Biochemist: The target is UPF0235 protein GX630_07605, from Actinomycetota.

Target sequence: MASRKTRRATLSGDDQSPGQAEIGPAIRVGTDALLVGVRVSPSARRTVLRGLYGDRLKVAVSAPPEDNRANQALTEVLAGWLGLRREDVRIEAGHASRDKVVAFAGISEAQLRSKLARLLEADRR

Starting minibinder sequence: QPPNLSPEERARRRRRAMLRFDAETARRKLGNGPSLEEVQAWLRKKPGYENVTIAEIRAAEAQ

This is the structural model for those sequences.
Amino acid sequence: MASRKTRRATLSGDDQSPGQAEIGPAIRVGTDALLVGVRVSPSARRTVLRGLYGDRLKVAVSAPPEDNRANQALTEVLAGWLGLRREDVRIEAGHASRDKVVAFAGISEAQLRSKLARLLEADRR
Amino acid sequence: QPPNLSPEERARRRRRAMLRFDAETARRKLGNGPSLEEVQAWLRKKPGYENVTIAEIRAAEAQ
């Protein structure tokens, strides 16, 4: 009976739509921010949300990986998609890796889940 | 939050944040009450964690 450990730091997921349930593991509550796992594909033809890869959102960015350009493009596109200011989105970990943890301020957990679910739903069509 | 941390301290903080995130994933994938050794073994299969230690995992998961 290990369900206790999933209730400690993880957020409530009740009353979610089916699309929101798929993104649940990617979103975590951190100490000072909401955290989202992201897998970045740089040098893509278009910047787009591609879906989920494990506990991470797959995001393609058109920027190349060098010189933090993909990182800047990632934070800019996420801020735009979520209606946040640039300072509300920062890379928390994984600056030199395709696997990243991105921190979000200025948005509630419920709003973040809803907006990401809608983006993922649009990508699947 | 204005971090005036040294580059080394900033890198350590970033590595700890990533490890905490990935250790939480490991625990979800492994299921009911995995040992730290099981979490370590799962993580060591990922690029970048080939040499992760129990002490590092414990520190990342601590407050």

Structural biologist: All structures and binding outcomes here are computed predictions, untested by experiment.

Biochemist: What happens in the first trial, with D22Y and T25E in the binder?

Structural biologist: The pair is predicted to weaken binding greatly. Both sit on helix 1, where D22 forms a salt bridge with target R56 and T25 hydrogen-bonds to target R28 and D55. The variant cannot be placed reliably, perhaps because tyrosine loses the bridge and glutamate repels target D55. The starting design remains the baseline.

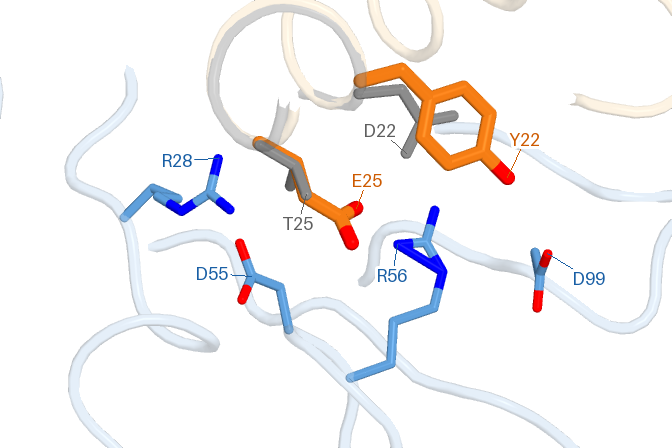
D22Y and T25E overlaid on the baseline pose near target R28, D55 and R56, with old side chains gray, new ones orange and target residues blue. Here and below, any dashes link polar atoms that lie close in one sampled model; some don't hold up in repeat predictions, and the text doesn't count them.

Biochemist: What about R14K with E24S?

Structural biologist: That variant is predicted to bind far worse. In the baseline, R14 rests against target H95, and E24 pairs with the positive charge of target R28. Lysine lacks arginine's flat end and serine is uncharged, so both contacts may suffer, though the new arrangement is uncertain.

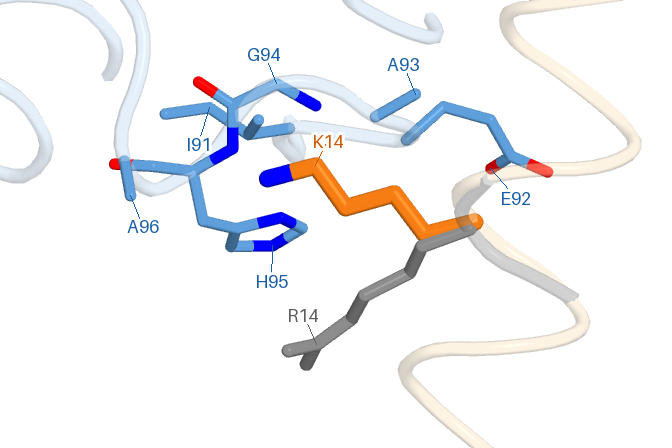
R14K on the baseline pose, beside target A93, G94 and H95.

Biochemist: How do M18I and F21R fare?

Structural biologist: They are predicted to impair binding severely. M18 lies against target A93, K100 and V101, while F21 covers target R28, V36, G37, R56 and V101. No dependable pose emerges. Arginine probably suits this valine-lined strand surface poorly, and branched isoleucine may lack methionine's reach.

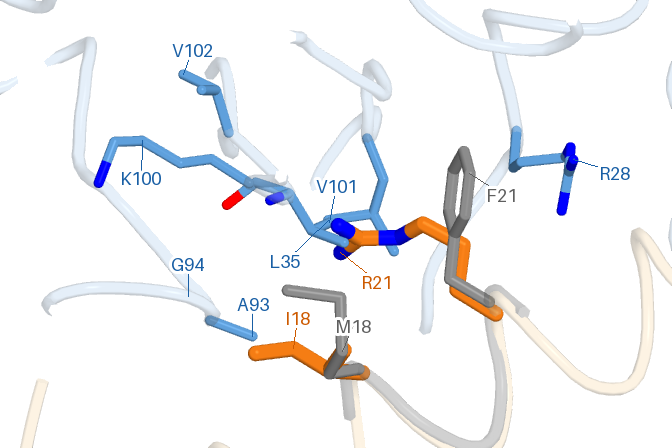
M18I and F21R superimposed on the baseline, with target R28, A93, K100 and V101.

Biochemist: And R14W with G31E?

Structural biologist: Binding is predicted to weaken sharply, with no clear placement on the target. Tryptophan may fit badly where R14 meets target H95. G31 has no steady target contact, but replacing a glycine could restrict its loop.

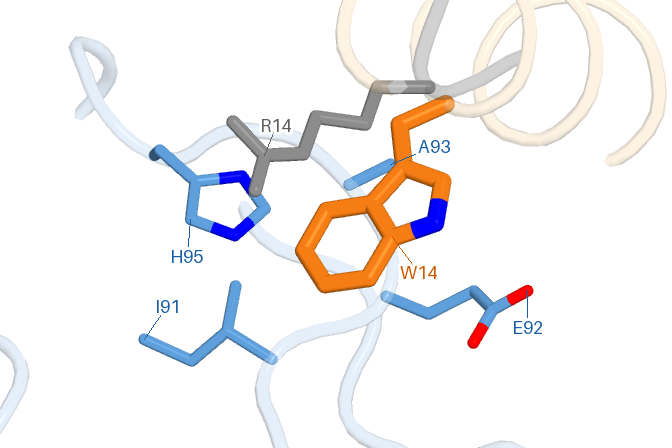
R14W laid over the baseline pose near target E92, A93 and H95.

Biochemist: What comes of F21E, E24K and N32Y?

Structural biologist: This design is predicted to bind much worse, and its position is unresolved. Glutamate removes the ring lying on target V36 and V101, and lysine puts a like charge where E24 attracts target R28; either could be costly. N32, in a loop, has no lasting contact to lose.

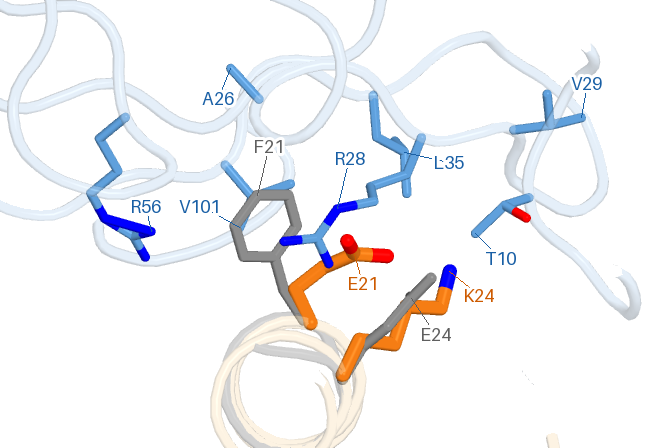
F21E and E24K on the baseline pose, with target R28, R56 and V101.

Biochemist: Suppose the changes are A17G, E24Y and R27Y.

Structural biologist: Together they are predicted to impair binding heavily, leaving no trustworthy pose. A17 only grazes target E92 and A93, and R27 makes no steady contact. Glycine may destabilize helix 1, while tyrosine cannot keep the salt bridge from position 24 to target R28.

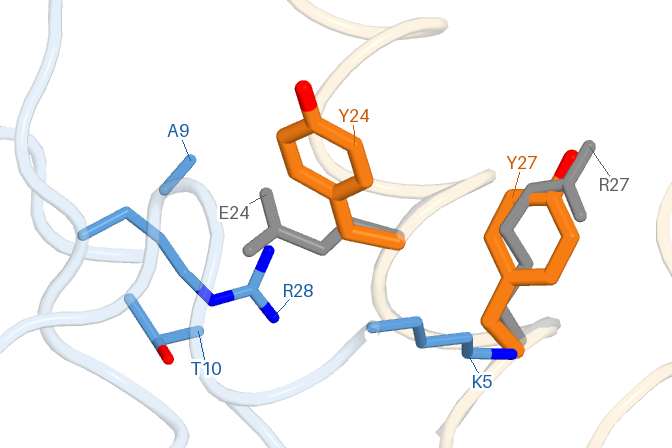
E24Y and R27Y overlaid on the baseline near target K5, T10 and R28.

Biochemist: What do R28A and N32Q do?

Structural biologist: They are predicted to weaken binding greatly. The binder's R28 touches target P25 and forms a salt bridge with target D55, despite lying near the target's own R28. The variant has no reliable pose. Losing that bridge is a plausible cause, although the loop change could contribute.

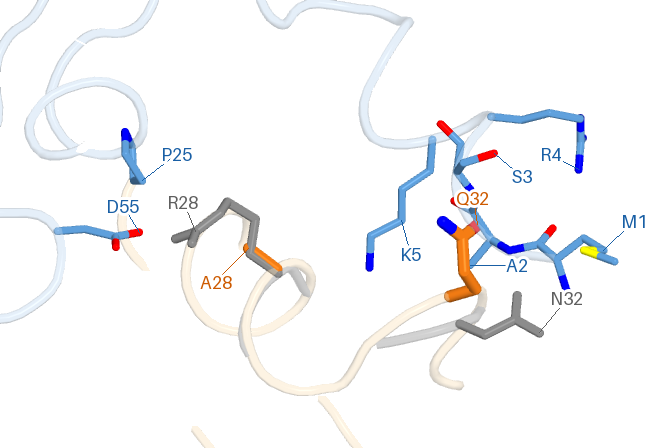
R28A and N32Q on the baseline pose, with target K5, P25 and D55.

Biochemist: How about F21W, E24F and T25S?

Structural biologist: This combination is predicted to strengthen binding and becomes the baseline. W21 keeps contact with target R28, V36, G37 and V101 and adds target A26 and L35. F24 trades a salt bridge for packing along target A26, I27 and R28. S25 retains the hydrogen bond to target D55 but loses the one to target R28.

The pose shifts, bringing A17 against target E92 and R20 against target R28. Meanwhile M18, D22 and binder R28 lose their respective contacts with target K100, R56 and P25. Broader aromatic packing may outweigh these losses, but no single change can take the credit.

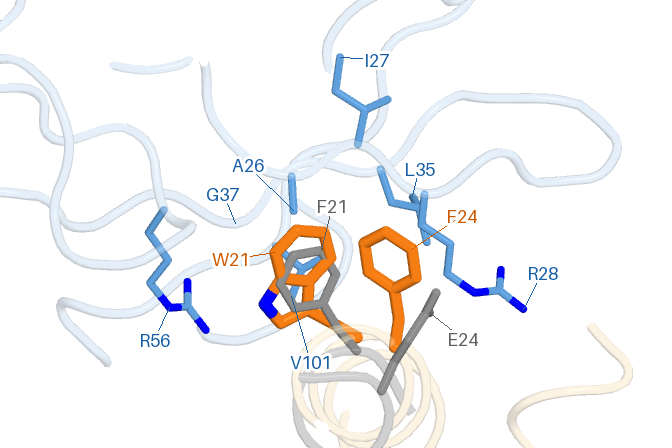
F21W and E24F among target A26, I27, R28, L35 and V101.

Biochemist: From there, what about R20E and F24I?

Structural biologist: The variant is predicted to bind far worse and cannot be placed with confidence. R20 sits against the like-charged target R28, so charge alone would favor glutamate. Perhaps the arginine's packing matters, or isoleucine cannot span target A26, I27 and R28 as F24 does.

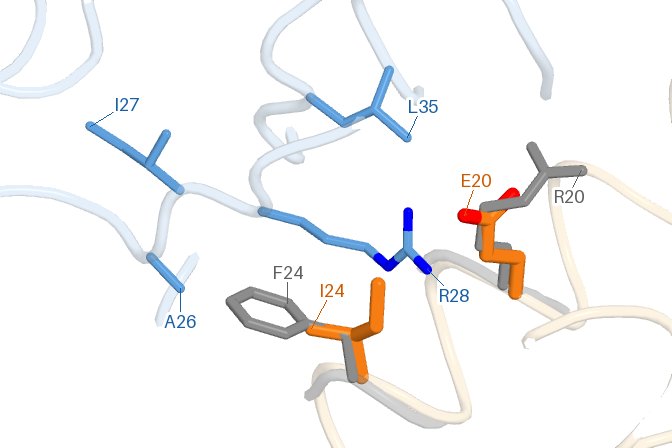
R20E and F24I superimposed on the baseline beside target A26, I27 and R28.

Biochemist: And R14E, R20S and F24E together?

Structural biologist: They are predicted to impair binding severely. In the baseline, R14 hydrogen-bonds to target H95, while R20 and F24 both lean on target R28. The new contacts are uncertain, but exchanging the ring at 24 for glutamate may remove packing that the shifted pose needs.

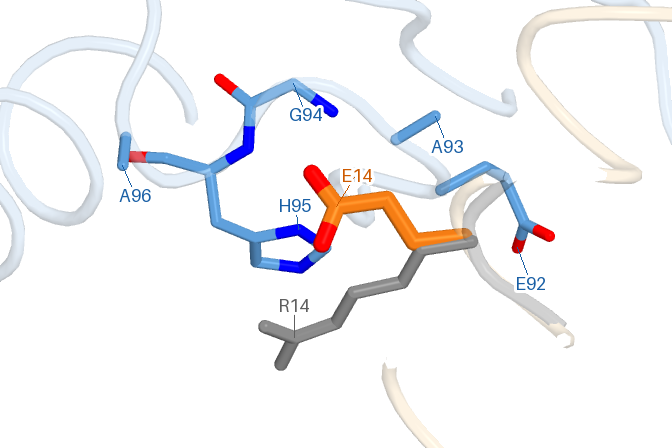
R14E on the baseline pose near target A93, G94 and H95.

Biochemist: Where do F24T, R28K and E61R lead?

Structural biologist: This design is predicted to bind worse. T24 still touches target R28 but loses target A26 and I27. K28 gives up arginine's contact with target A26 and sits near the positive target R28. On helix 3, R61 loses glutamate's faint contact with that same arginine, from which R20 also withdraws. New hydrogen bonds to target R28, from S25 and a backbone one involving W21, apparently fail to offset the lost packing.

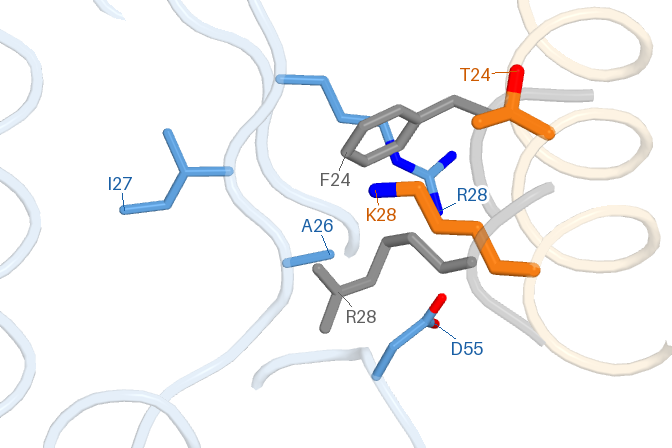
F24T and R28K with target A26, I27, R28 and D55.

Biochemist: What is the outcome for S25N, K29T and Q63P?

Structural biologist: Binding is predicted to weaken greatly, without a credible pose. S25 hydrogen-bonds to target D55, and the larger asparagine may not reproduce that geometry. K29 has no steady contact and the terminal Q63 only brushes target R28 and T31, though neither change can be excluded.

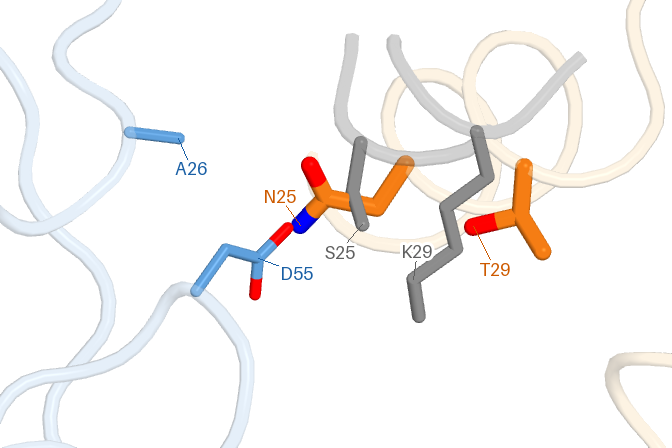
S25N and K29T near target A26 and D55.

Biochemist: What about R20L with W21Y?

Structural biologist: The pair is predicted to bind much worse, and its placement is unclear. Tyrosine is aromatic but may be too polar at its tip to replace tryptophan over target L35, V36 and V101. Leucine may also lose the contact R20 makes with target R28.

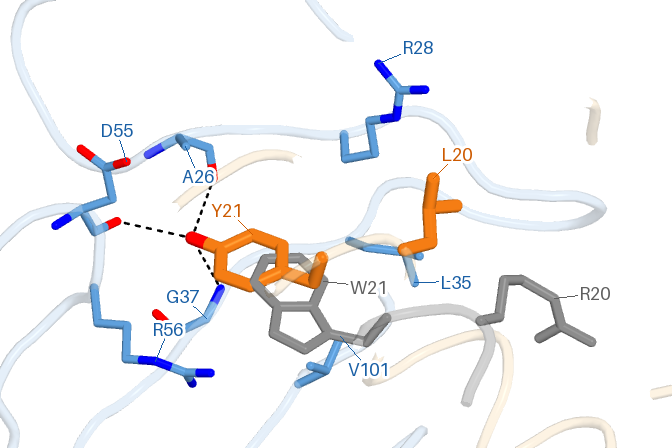
R20L and W21Y with target R28, L35, G37 and V101.

Biochemist: How do R14E and R15F compare with the baseline?

Structural biologist: They are predicted to improve binding, and both are carried forward. E14 keeps the packing and hydrogen bonding with target H95 and adds contact with target A93. Position 15 has no steady contact before or after. Elsewhere, M18 regains target K100, and salt bridges return from D22 to target R56 and from binder R28 to target D55.

Less positive charge on this arginine-rich helix may help it settle. R14E also appears in the much weaker prediction with R20S and F24E, so its companions evidently matter.

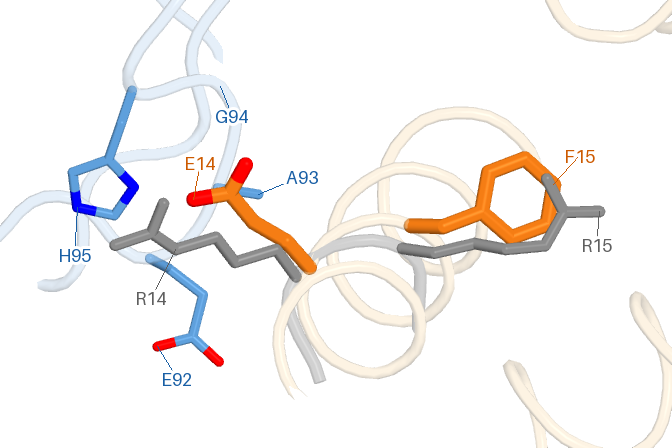
R14E and R15F beside target E92, A93, G94 and H95.

Biochemist: What happens with E14L, A17E and R28M?

Structural biologist: The three are predicted to impair binding severely, and no convincing pose results. Leucine cannot make the hydrogen bond from E14 to target H95. Methionine might still lean on target A26, as binder R28 does, but cannot form its salt bridge with target D55. A17 just skims target E92, A93 and V101, so a glutamate there could crowd the strands and repel target E92. Any of these might be responsible.

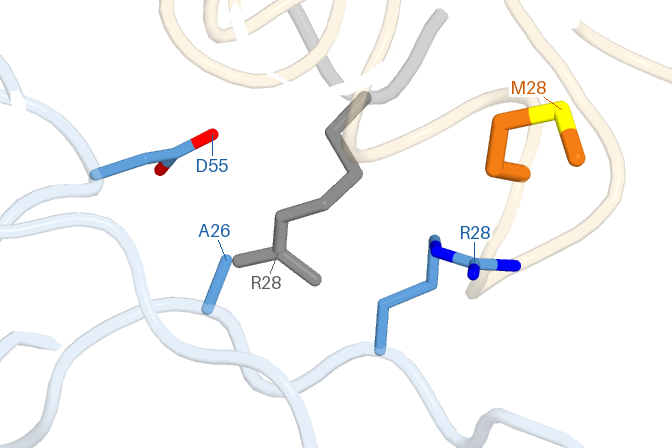
R28M overlaid on the baseline pose near target A26, R28 and D55.

Biochemist: And A55E with E56D in the binder?

Structural biologist: This variant is predicted to bind better, making it the new baseline. Both positions lie on helix 3, and neither steadily touches the target before or after, so the contacts don't explain the gain.

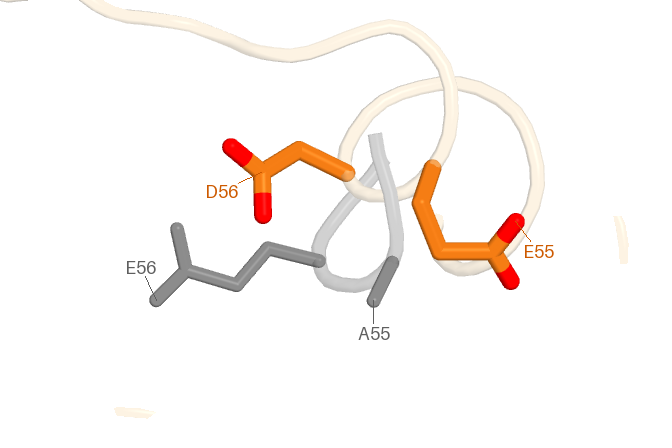
A55E and E56D, with no target residue close enough to be drawn.

Biochemist: What follows from E14L and R28K?

Structural biologist: They are predicted to weaken binding sharply, leaving the pose undetermined. In this baseline, E14 hydrogen-bonds to target H95 and the backbone of target G94 and H95, which a leucine side chain cannot do. Lysine keeps binder R28's charge but may not match its reach to target A26 and D55.

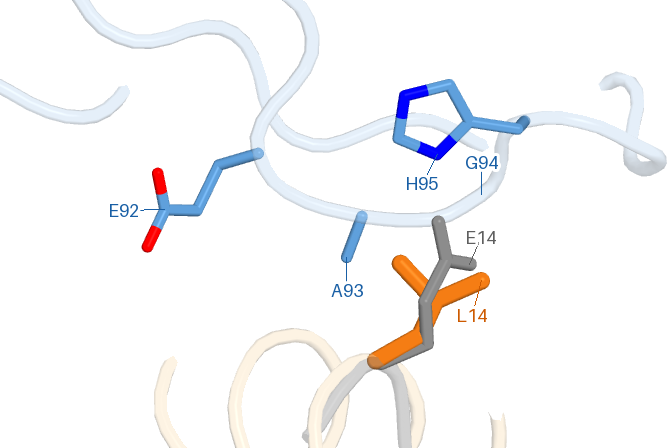
E14L on the baseline pose beside target A93, G94 and H95.

Biochemist: How do A17R, W21R and S25E fare?

Structural biologist: That design is predicted to bind far worse, with no settled position. In the baseline, W21 lies against target A26, L35, V36, G37, D55, R56 and V101, and hydrogen-bonds to the backbone of target L35. Arginine would bring a positive charge into this largely nonpolar patch, next to target R56. Glutamate at 25 would face target D55 with a like charge where serine offers a hydrogen bond, and arginine may be too bulky at 17.

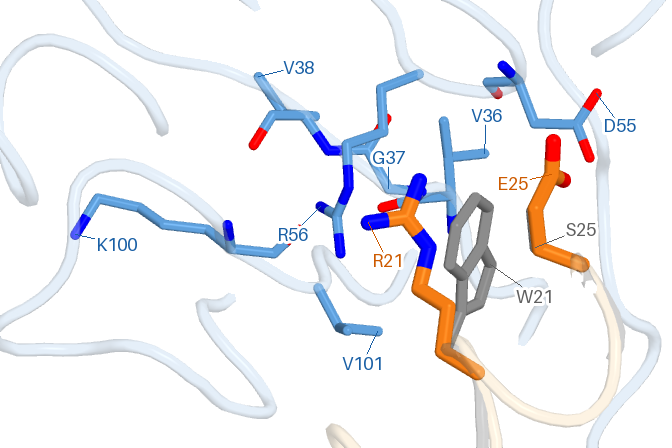
W21R and S25E superimposed on the baseline, with target V36, D55, R56 and V101.

Biochemist: What about E14K with A17S?

Structural biologist: These changes are predicted to impair binding heavily, and the variant's contacts are uncertain. Lysine cannot accept hydrogen bonds as E14 can at target G94 and H95. Since arginine is tolerated here in earlier baselines, positive charge alone is unlikely to be the explanation, and shape may matter too. Serine also favors a helix less than alanine does, which could disturb the light contact at 17.

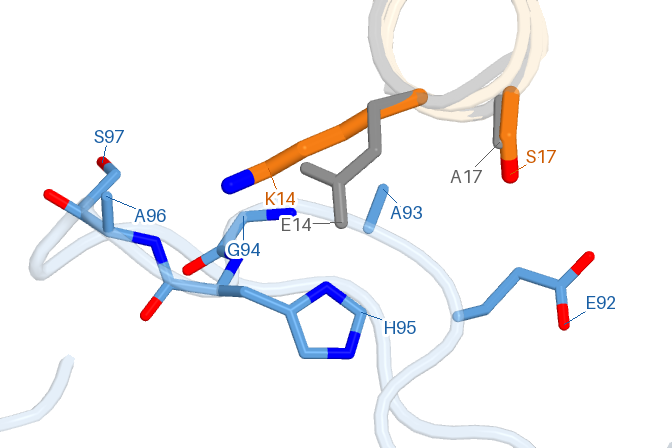
E14K and A17S laid over the baseline pose near target E92, A93, G94 and H95.

Biochemist: Which design is best overall?

Structural biologist: The one carrying R14E, R15F, F21W, E24F, T25S, A55E and E56D. It is predicted to bind far better than the starting design, and its interface is modelled with confidence.

Final minibinder sequence: QPPNLSPEERARREFRAMLRWDAFSARRKLGNGPSLEEVQAWLRKKPGYENVTIEDIRAAEAQ

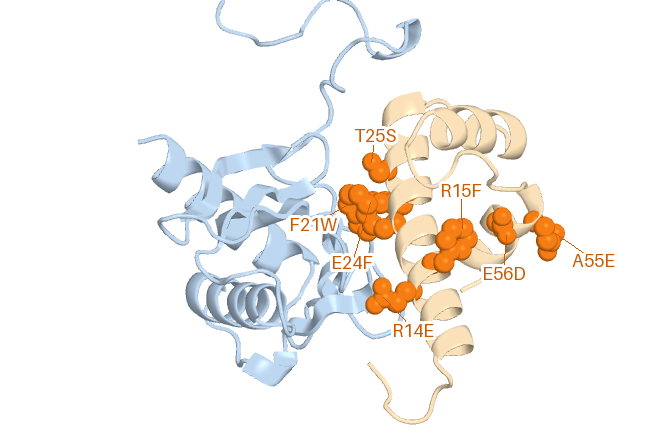
The whole final complex, with the target pale blue, the binder pale orange and the side chains that differ from the start as orange spheres.

Biochemist: So what does this target want from a binder?

Structural biologist: The predictions favor one helix laid across the target's strands and neighboring loops, with a nonpolar center. Tryptophan at binder position 21 covers target L35, V36, G37 and V101, phenylalanine at 24 runs along target A26, I27 and R28, and methionine at 18 reaches target A93, K100 and V101.

Around that center they favor matched polar groups: glutamate at 14 for target G94 and H95, aspartate at 22 for target R56, and a small hydroxyl side chain at 25 plus arginine at 28 for target D55. Arginine at 20 rests on target R28 despite the like charge.

They disfavor designs with a charge at 21, a nonaromatic replacement for F24, a larger side chain at 25, leucine or lysine at 14, or substitutes for binder A17, R20 or R28. Every trial combines changes, so these preferences for single positions remain inferences.